Target, the preprotein translocase subunit YajC from Betaproteobacteria (possibly one domain of it): MKYLIWVAVIFAVLWWIRQQRSGKRSPSFKKSKVPNVMLPCAHCGLHIPEKEAVFGKLLANGEPAPYCTQQHLQEHEGRT

Starting binder, a 75-residue minibinder: SPEEEEEMEALYRSMSRLVKRIEQRGPSREAIEALRSKYYLLRELMRRNPELVEEEYIRMLEYVRRIIEDYERNN

Co-folded model of the target and the binder:
């Protein structure tokens, strides 16, 4: 009886220690991995949140050009 | 590997921009081809690094696959 209690306590302590290492709020969690990414408008250079950006034609690297407004997209891509 | 983890995150972000472009302006041949290339690359990185796979990557691949299939069906 006495030794079973001690074994259970030891396992509980080891398990608790392992839980401490795995239970922390990892900086790699979903929200941290998708930061508030700011993109410079291809027309005016103003930094805008990615979620608010309007995207135009693809650049040579395969990325769409970001713009702060539809008007800036049309002005930039409608010109040269 | 840490470099591939960073590459996976960059690919996810790039695919998100392409998806948003398609949602805002409709699909184009260039946008779909770029999205297809990134789709397969992200799939390959996920295959090589199963411990780094996140649920958002899986959801992105599923959504992107539907976009590409819908486009190809209409062409």
């Amino acid at each position: 009886m006495k030794y079973l209690i001690w074994v259970a306590v030891i396992f509980a302590v080891l398990w608790w220690i392992r839980q401490q290492r795995s239970g922390k709020r990892s900086p790699s969690f979903k929200k941290s991995k998708v930061p508030n990414v700011m993109l410079p408008c291809a027309h005016c250079g103003l930094h805008i949140p990615e979620k608010e950006a309007v995207f135009g034609k693809l650049l040579a690297n395969g990325e769409p050009a970001p713009y702060c407004t539809q008007q800036h997209l049309q002005e930039h891509e409608g010109r040269t | 590997s840490p470099e591939e983890e960073e590459e996976m995150e960059a690919l996810y972000r790039s695919m998100s921009r392409l998806v948003k472009r398609i949602e805002q302006r409709g699909p184009s041949r260039e946008a779909i081809e770029a999205l297809r290339s990134k789709y397969y690359l992200l799939r390959e990185l996920m295959r090589r690094n199963p411990e780094l796979v996140e649920e958002e990557y899986i959801r992105m691949l599923e959504y992107v696959r539907r976009i590409i299939e819908d486009y190809e069906r209409n062409n």

The target site combined strand residues (L39, V54 to L58, G62 to P64), helical residues (E50, K51, Q70, L73) and loop residues (K30 to S32, V34, V37, A53). It offered hydrophobic patches, charges of both signs and backbone groups able to form hydrogen bonds. All complexes described here were modeled, and all binding outcomes were predicted from those models, not measured.

Every replacement was made in the binder, and each mutant was compared with the baseline, the best design up to that point. The first baseline was the starting binder, which could not be placed reliably on the target.

## Mutant 1

E5Y and Q24F in helix 1, with K38Y in helix 2, ranked worse than the baseline. Aromatic rings can supply surface to bury, but this binder still found no dependable position, so no contacts could explain the decline. The starting sequence was kept.

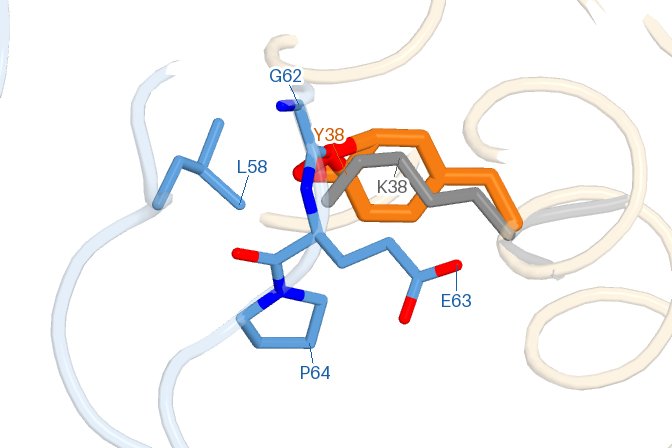
K38Y near target L58, G62, E63 and P64, with the old binder laid onto the new pose, the old side chain in gray, the new in orange and target residues in blue. These views use one predicted model apiece and draw its polar contacts as dashes; the discussion ignores those that don't recur across predictions.

## Mutant 2

R17H and Q24R, both in helix 1, were expected to hurt. The pair removed one arginine and added another further along the helix. The binding arrangement remained uncertain, leaving the cause unknown, and the baseline stood.

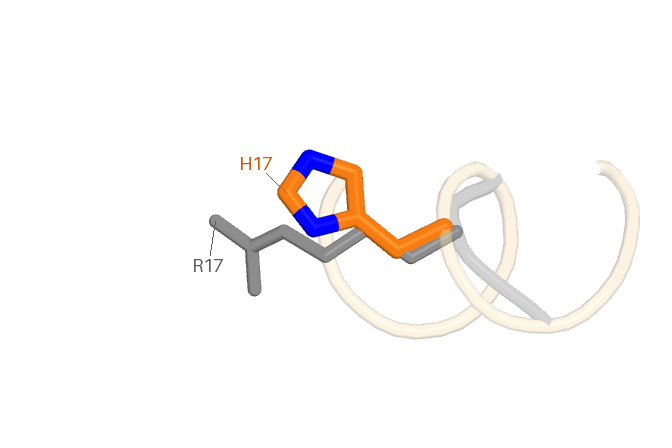
R17H, with the old binder laid onto the new pose and no target residue close enough to draw.

## Mutant 3

The helix 1 replacements S16R and R25W were predicted to stabilize the complex. A defined interface now appeared. R16 formed a salt bridge with target E50 and hydrogen bonds to target S32 and the backbone of V34 and P35. W25 lay against target Q70 and L73 and hydrogen-bonded to the backbone of target F55.

Arginine reaches much farther than serine, and tryptophan combines a broad face with a hydrogen-bond donor, so the pair plausibly anchored the helix at separate points. Both were carried forward.

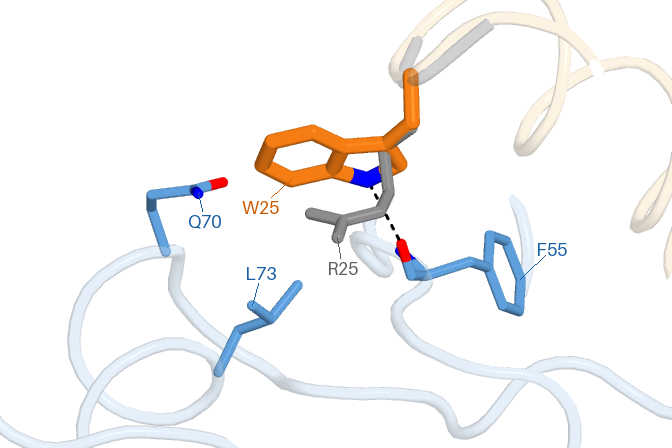
R25W beside target F55, Q70 and L73, with the old binder laid onto the new pose.

## Mutant 4

With L18R in helix 1 and R59Y in helix 3, the design was far inferior by the score. L18 had rested on target L58 and P64, whereas R59 had no lasting partner. The mutant could no longer be positioned with confidence. Putting a charge against a nonpolar patch was the likelier cause, though it was not tested alone. Mutant 3 remained the baseline.

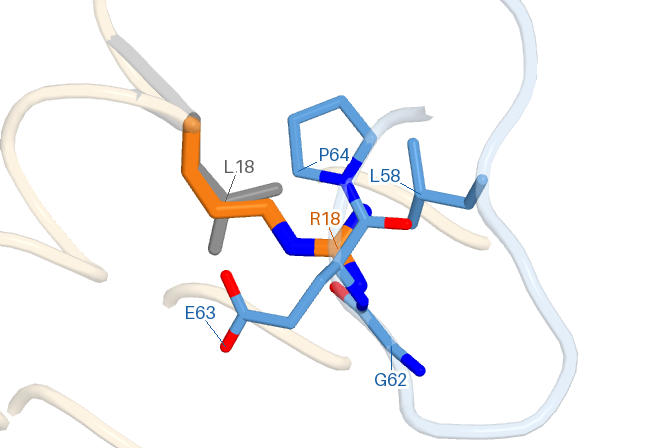
L18R near target L58, G62, E63 and P64, with the mutant laid onto the earlier design's pose.

## Mutant 5

W25Q, A31H and E56D, one in each helix, ranked better. Q25 kept the hydrogen bond to the backbone of target F55 but gave up the ring's contacts with target Q70 and L73. H31 touched target L58, as alanine had, and added a hydrogen bond to the backbone of target G56. The shorter D56 only grazed target S32 and K33, to which glutamate had been hydrogen-bonded.

Binder R17 also gained target L39, while binder R13 lost target P35 and V37, and binder L18 lost target L58. Histidine's new bond may have outweighed these losses, and tryptophan's bulk was evidently dispensable. This became the baseline.

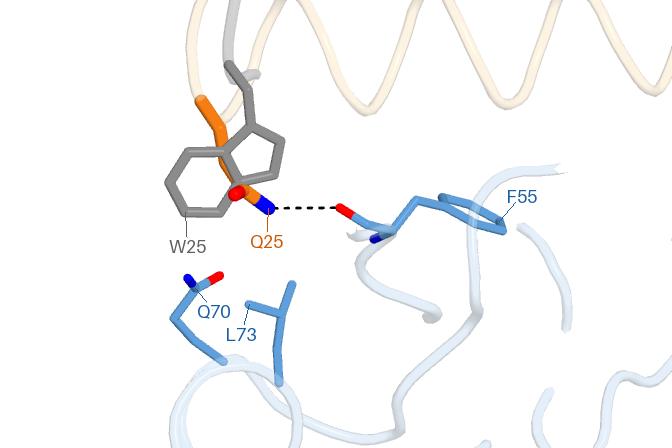
W25Q beside target F55, Q70 and L73.

## Mutant 6

Q24F in helix 1, K38N in helix 2 and R66E in helix 3 left the ranking essentially unchanged. F24 lost glutamine's contact with target V54, N38 lost lysine's salt bridge to target E63, and E66 merely brushed target R25. New contacts from binder R13 to target V37 and from binder R16 to target S32 may have compensated. None of the replacements was kept.

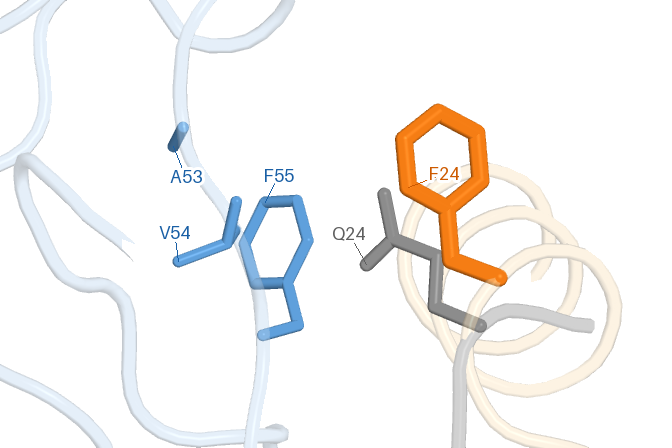
Q24F beside target A53, V54 and F55.

## Mutant 7

K20M in helix 1 and H31F in helix 2 were expected to help. K20 had touched target F55 and hydrogen-bonded to the backbone of target K51 and A53. Methionine instead nestled against K51 and F55, perhaps benefiting from a flexible, uncharged chain beside a target lysine. F31 traded the bond to target G56 for contact with target K57, while retaining L58.

Neighbors adjusted too. Binder R21 reached target P64 and the G56 backbone, and binder Q25 moved its hydrogen bond from target F55 to Q70. Binder R13 lost target V34, and binder K38 lost its salt bridge. Credit could not be divided between the replacements, and both entered the baseline.

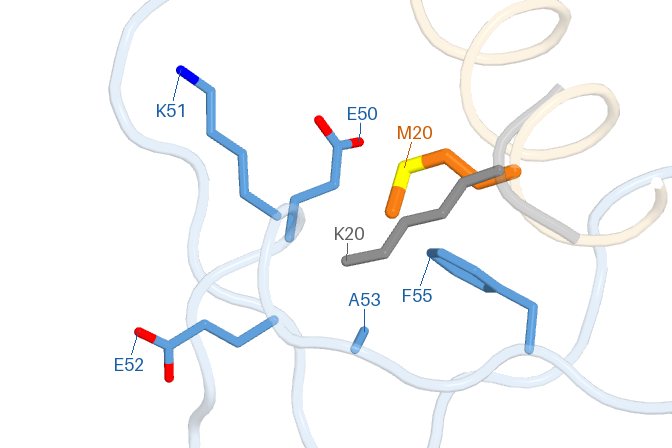
K20M among target E50, K51, E52, A53 and F55.

## Mutant 8

S14R and Q24M in helix 1, with D56E in helix 3, were predicted to destabilize the complex severely. R14 replaced serine's hydrogen bond to target E63 with a salt bridge, and E56 regained target S32 and K33. However, M24 could not reproduce the hydrogen bonds that Q24 by now made to the backbone of target A53 and F55.

The binder also moved, separating its R21 from target P64 and returning its Q25 from target Q70 to F55. The added charge pair apparently could not repay these disturbances, and mutant 7 stayed in place.

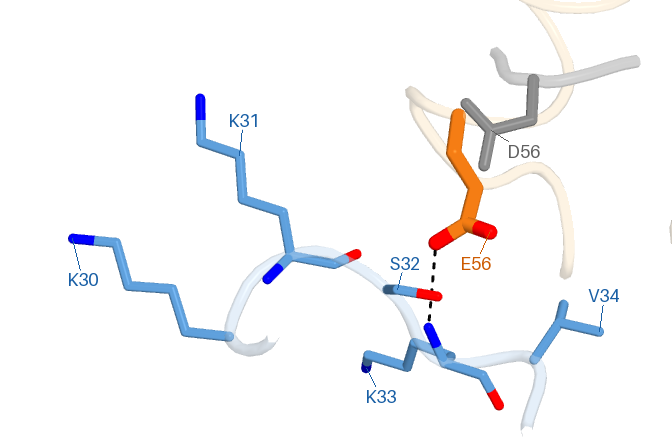
D56E beside target K30, K31, S32, K33 and V34.

## Mutant 9

R17M and R21Y, a turn apart in helix 1, ranked far worse. R17 had stretched across target L39, E50, F55 and P64, forming salt bridges with E50 and E63. R21 had contacted target F55, G56 and P64 and bonded to the G56 backbone. Without them, no reliable complex emerged. Methionine can mimic arginine's hydrocarbon stem but not its charged tip, although either replacement could have been responsible. Both were dropped.

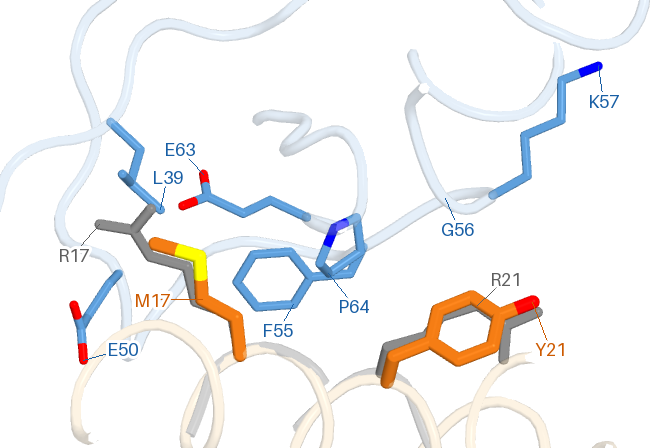
R17M and R21Y among target L39, E50, F55, G56, K57, E63 and P64.

## Mutant 10

R21L in helix 1 and A34R in helix 2 were expected to hurt badly. The binder's placement again became uncertain. Leucine could not supply R21's hydrogen bond to target G56, and a long cation replaced an alanine that had just skimmed the nonpolar target L58. Either might have unsettled the interface, and the baseline was retained.

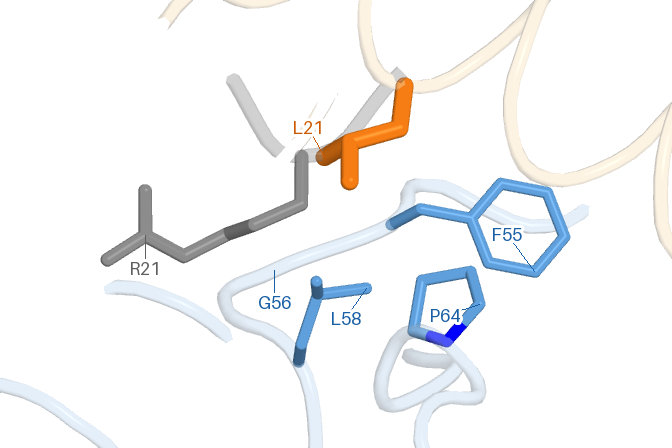
R21L near target F55, G56, L58 and P64.

## Mutant 11

The helix 1 pair R16H and M20Q was much inferior by the score. Histidine, shorter and usually neutral, made only glancing contact with target E50, where arginine had formed a salt bridge. Q20 kept target F55 and bonded to the E50 backbone, but lost target K51. That bond seemed a poor exchange for the charge pair and methionine's nonpolar contact. Neither replacement was kept.

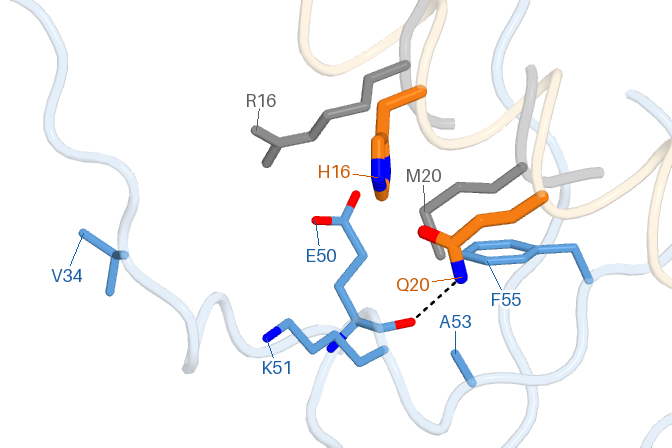
M20Q and R16H among target V34, E50, K51, A53 and F55.

## Mutant 12

R21Y in helix 1, S28D in the following loop and F31H in helix 2 were predicted to stabilize the complex. Y21 lay against target F55 and G56, without arginine's P64 contact or backbone bond. H31 restored its own bond to the backbone of target G56 while keeping K57 and L58, so it may have taken over that role from binder position 21. D28, like serine, had no persistent partner.

Binder R17 lost its salt bridge to target E63 but kept the one to E50. Tyrosine's acceptance here suggested that R17M had been the main problem in mutant 9. All three replacements joined the baseline.

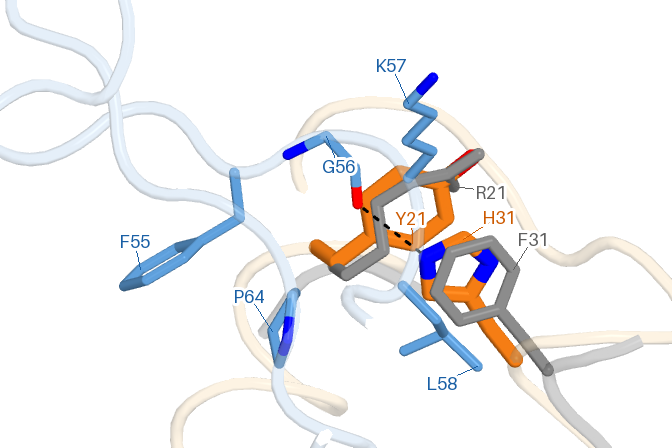
F31H and R21Y beside target F55, G56, K57, L58 and P64.

## Mutant 13

L18Q, Y21F and Q24E, all in helix 1, ranked much worse. Q18 touched target L58 as well as P64, but brought a polar amide to that hydrophobic patch. F21 preserved tyrosine's contacts. E24 lost the backbone bonds to target A53 and F55, probably because a carboxylate, unlike an amide, cannot donate hydrogen bonds.

Binder M20 also lost target K51, and binder H31 lost target K57. Bonds gained from binder R17 to target E63 and from binder K38 to the target G62 backbone did not rescue the mutant, which was discarded.

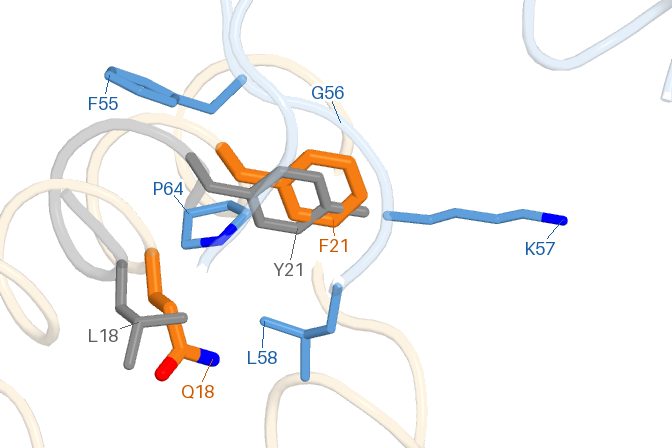
Y21F and L18Q beside target F55, G56, K57, L58 and P64.

## Mutant 14

Q25V in helix 1 and Y57V in helix 3 were expected to hurt considerably. Valine could not maintain Q25's hydrogen bond to target Q70. Binder position 57 had no stable target contact in either form, though shrinking it could have affected the fold.

The binder settled differently, its Q24 losing the backbone bonds and its H31 losing target K57. Binder R17, M20 and A34 gained target E63, E50 and L58, respectively, but these apparently counted for less. Mutant 12 remained the baseline.

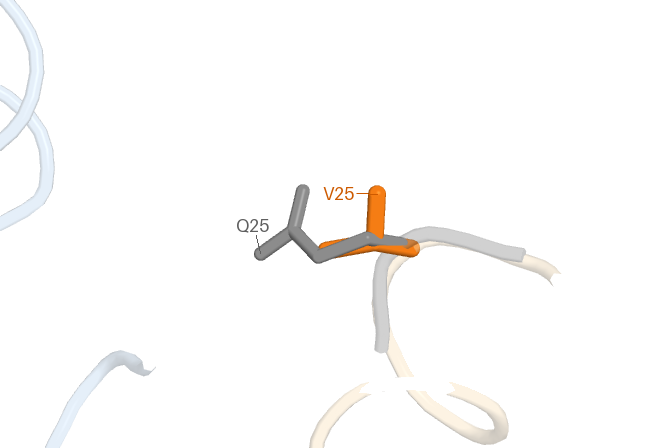
Q25V, with the old binder laid onto the new pose and no target residue close enough to draw.

## Mutant 15

For E9D and Q24L in helix 1, with E30W in helix 2, the prediction was a strongly destabilized complex. The shorter D9 no longer reached target K31, and L24 forfeited the backbone bonds to target A53 and F55. W30 touched target L58 as lightly as glutamate had, so its large ring seemed to add little. Binder R17 regained target E63, but the mutant was set aside.

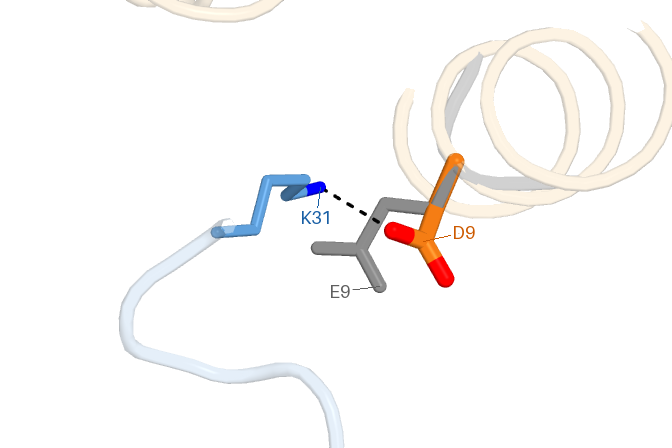
E9D near target K31, with the old binder laid onto the new pose.

## Mutant 16

R17T in helix 1 and E54R in the loop before helix 3 were far inferior by the score. Threonine still touched target E50, F55 and P64, but lost L39 and the E50 salt bridge. R54 lost glutamate's contact with target K30, possibly through repulsion between like charges. Both changes appeared to erode charge complementarity, and neither was retained.

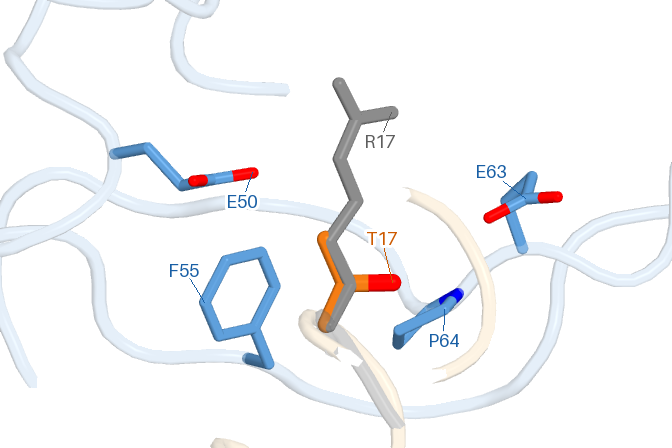
R17T near target E50, F55, E63 and P64, with the old binder laid onto the new pose.

## Mutant 17

M20F in helix 1, E30R in helix 2 and L52A in the loop before helix 3 ranked far below the baseline. F20 kept target F55 but lost K51, perhaps because a rigid ring adapts less readily than methionine. R30 remained at the fringe of target L58, binder position 52 had no regular partner before or after, and binder R17 regained target E63. These modest changes did not fully explain so large a decline, and the mutant was dropped.

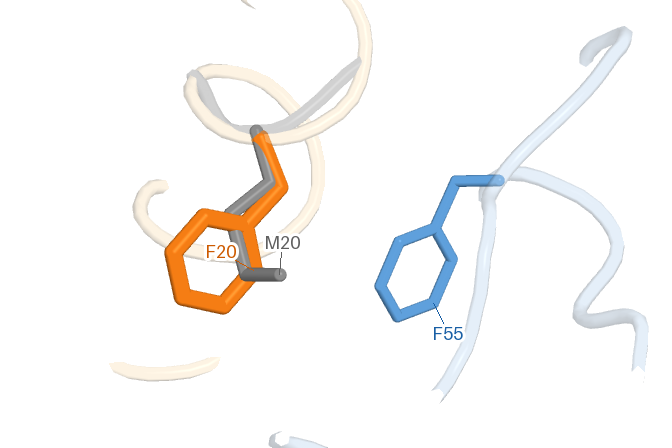
M20F near target F55, with the old binder laid onto the new pose.

## What the predictions favored

Mutant 12 was the best design overall, ranking far better than the start and having a confidently modeled interface. It carried S16R, K20M, R21Y, R25Q, S28D, A31H and E56D.

Final sequence: SPEEEEEMEALYRSMRRLVMYIEQQGPDREHIEALRSKYYLLRELMRRNPELVEEDYIRMLEYVRRIIEDYERNN

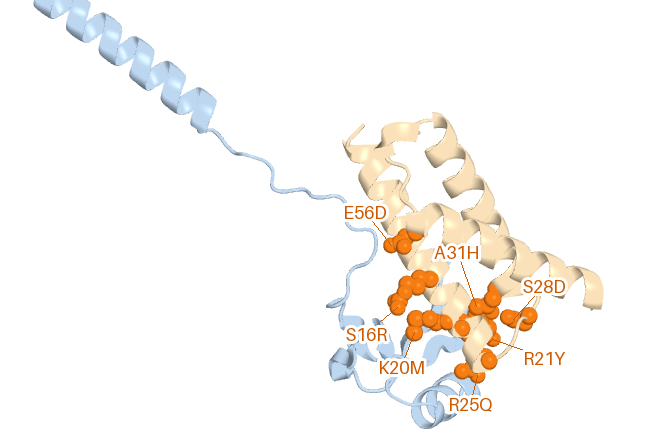
The whole final complex, with the target pale blue, the binder pale orange and side chains that differ from the start as orange spheres.

Because replacements always came in groups, the preferences at single positions were inferences. Binder helix 1 carried most of the interface. The predictions favored arginines at 16 and 17 to pair with target E50, leucine at 18 against target P64, flexible methionine at 20 against target K51 and F55, and tyrosine or arginine at 21 over target F55 and G56. Glutamine at 24 suited the backbone of target A53 and F55, and glutamine at 25 suited target Q70.

In helix 2, histidine at 31 combined contact with target K57 and L58 with a bond to the G56 backbone, although phenylalanine also served. At the edges, binder S14 and K38 met target E63, while binder E9 and E54 met target K31 and K30.

The predictions disfavored removing either arginine facing target E50, making binder position 18 polar or charged, and replacing the glutamines once their hydrogen bonds had formed. Extra salt bridges to target E63 repeatedly failed to offset other changes, so the models favored preserving the fit along the target strand around F55 over adding charge pairs beside it.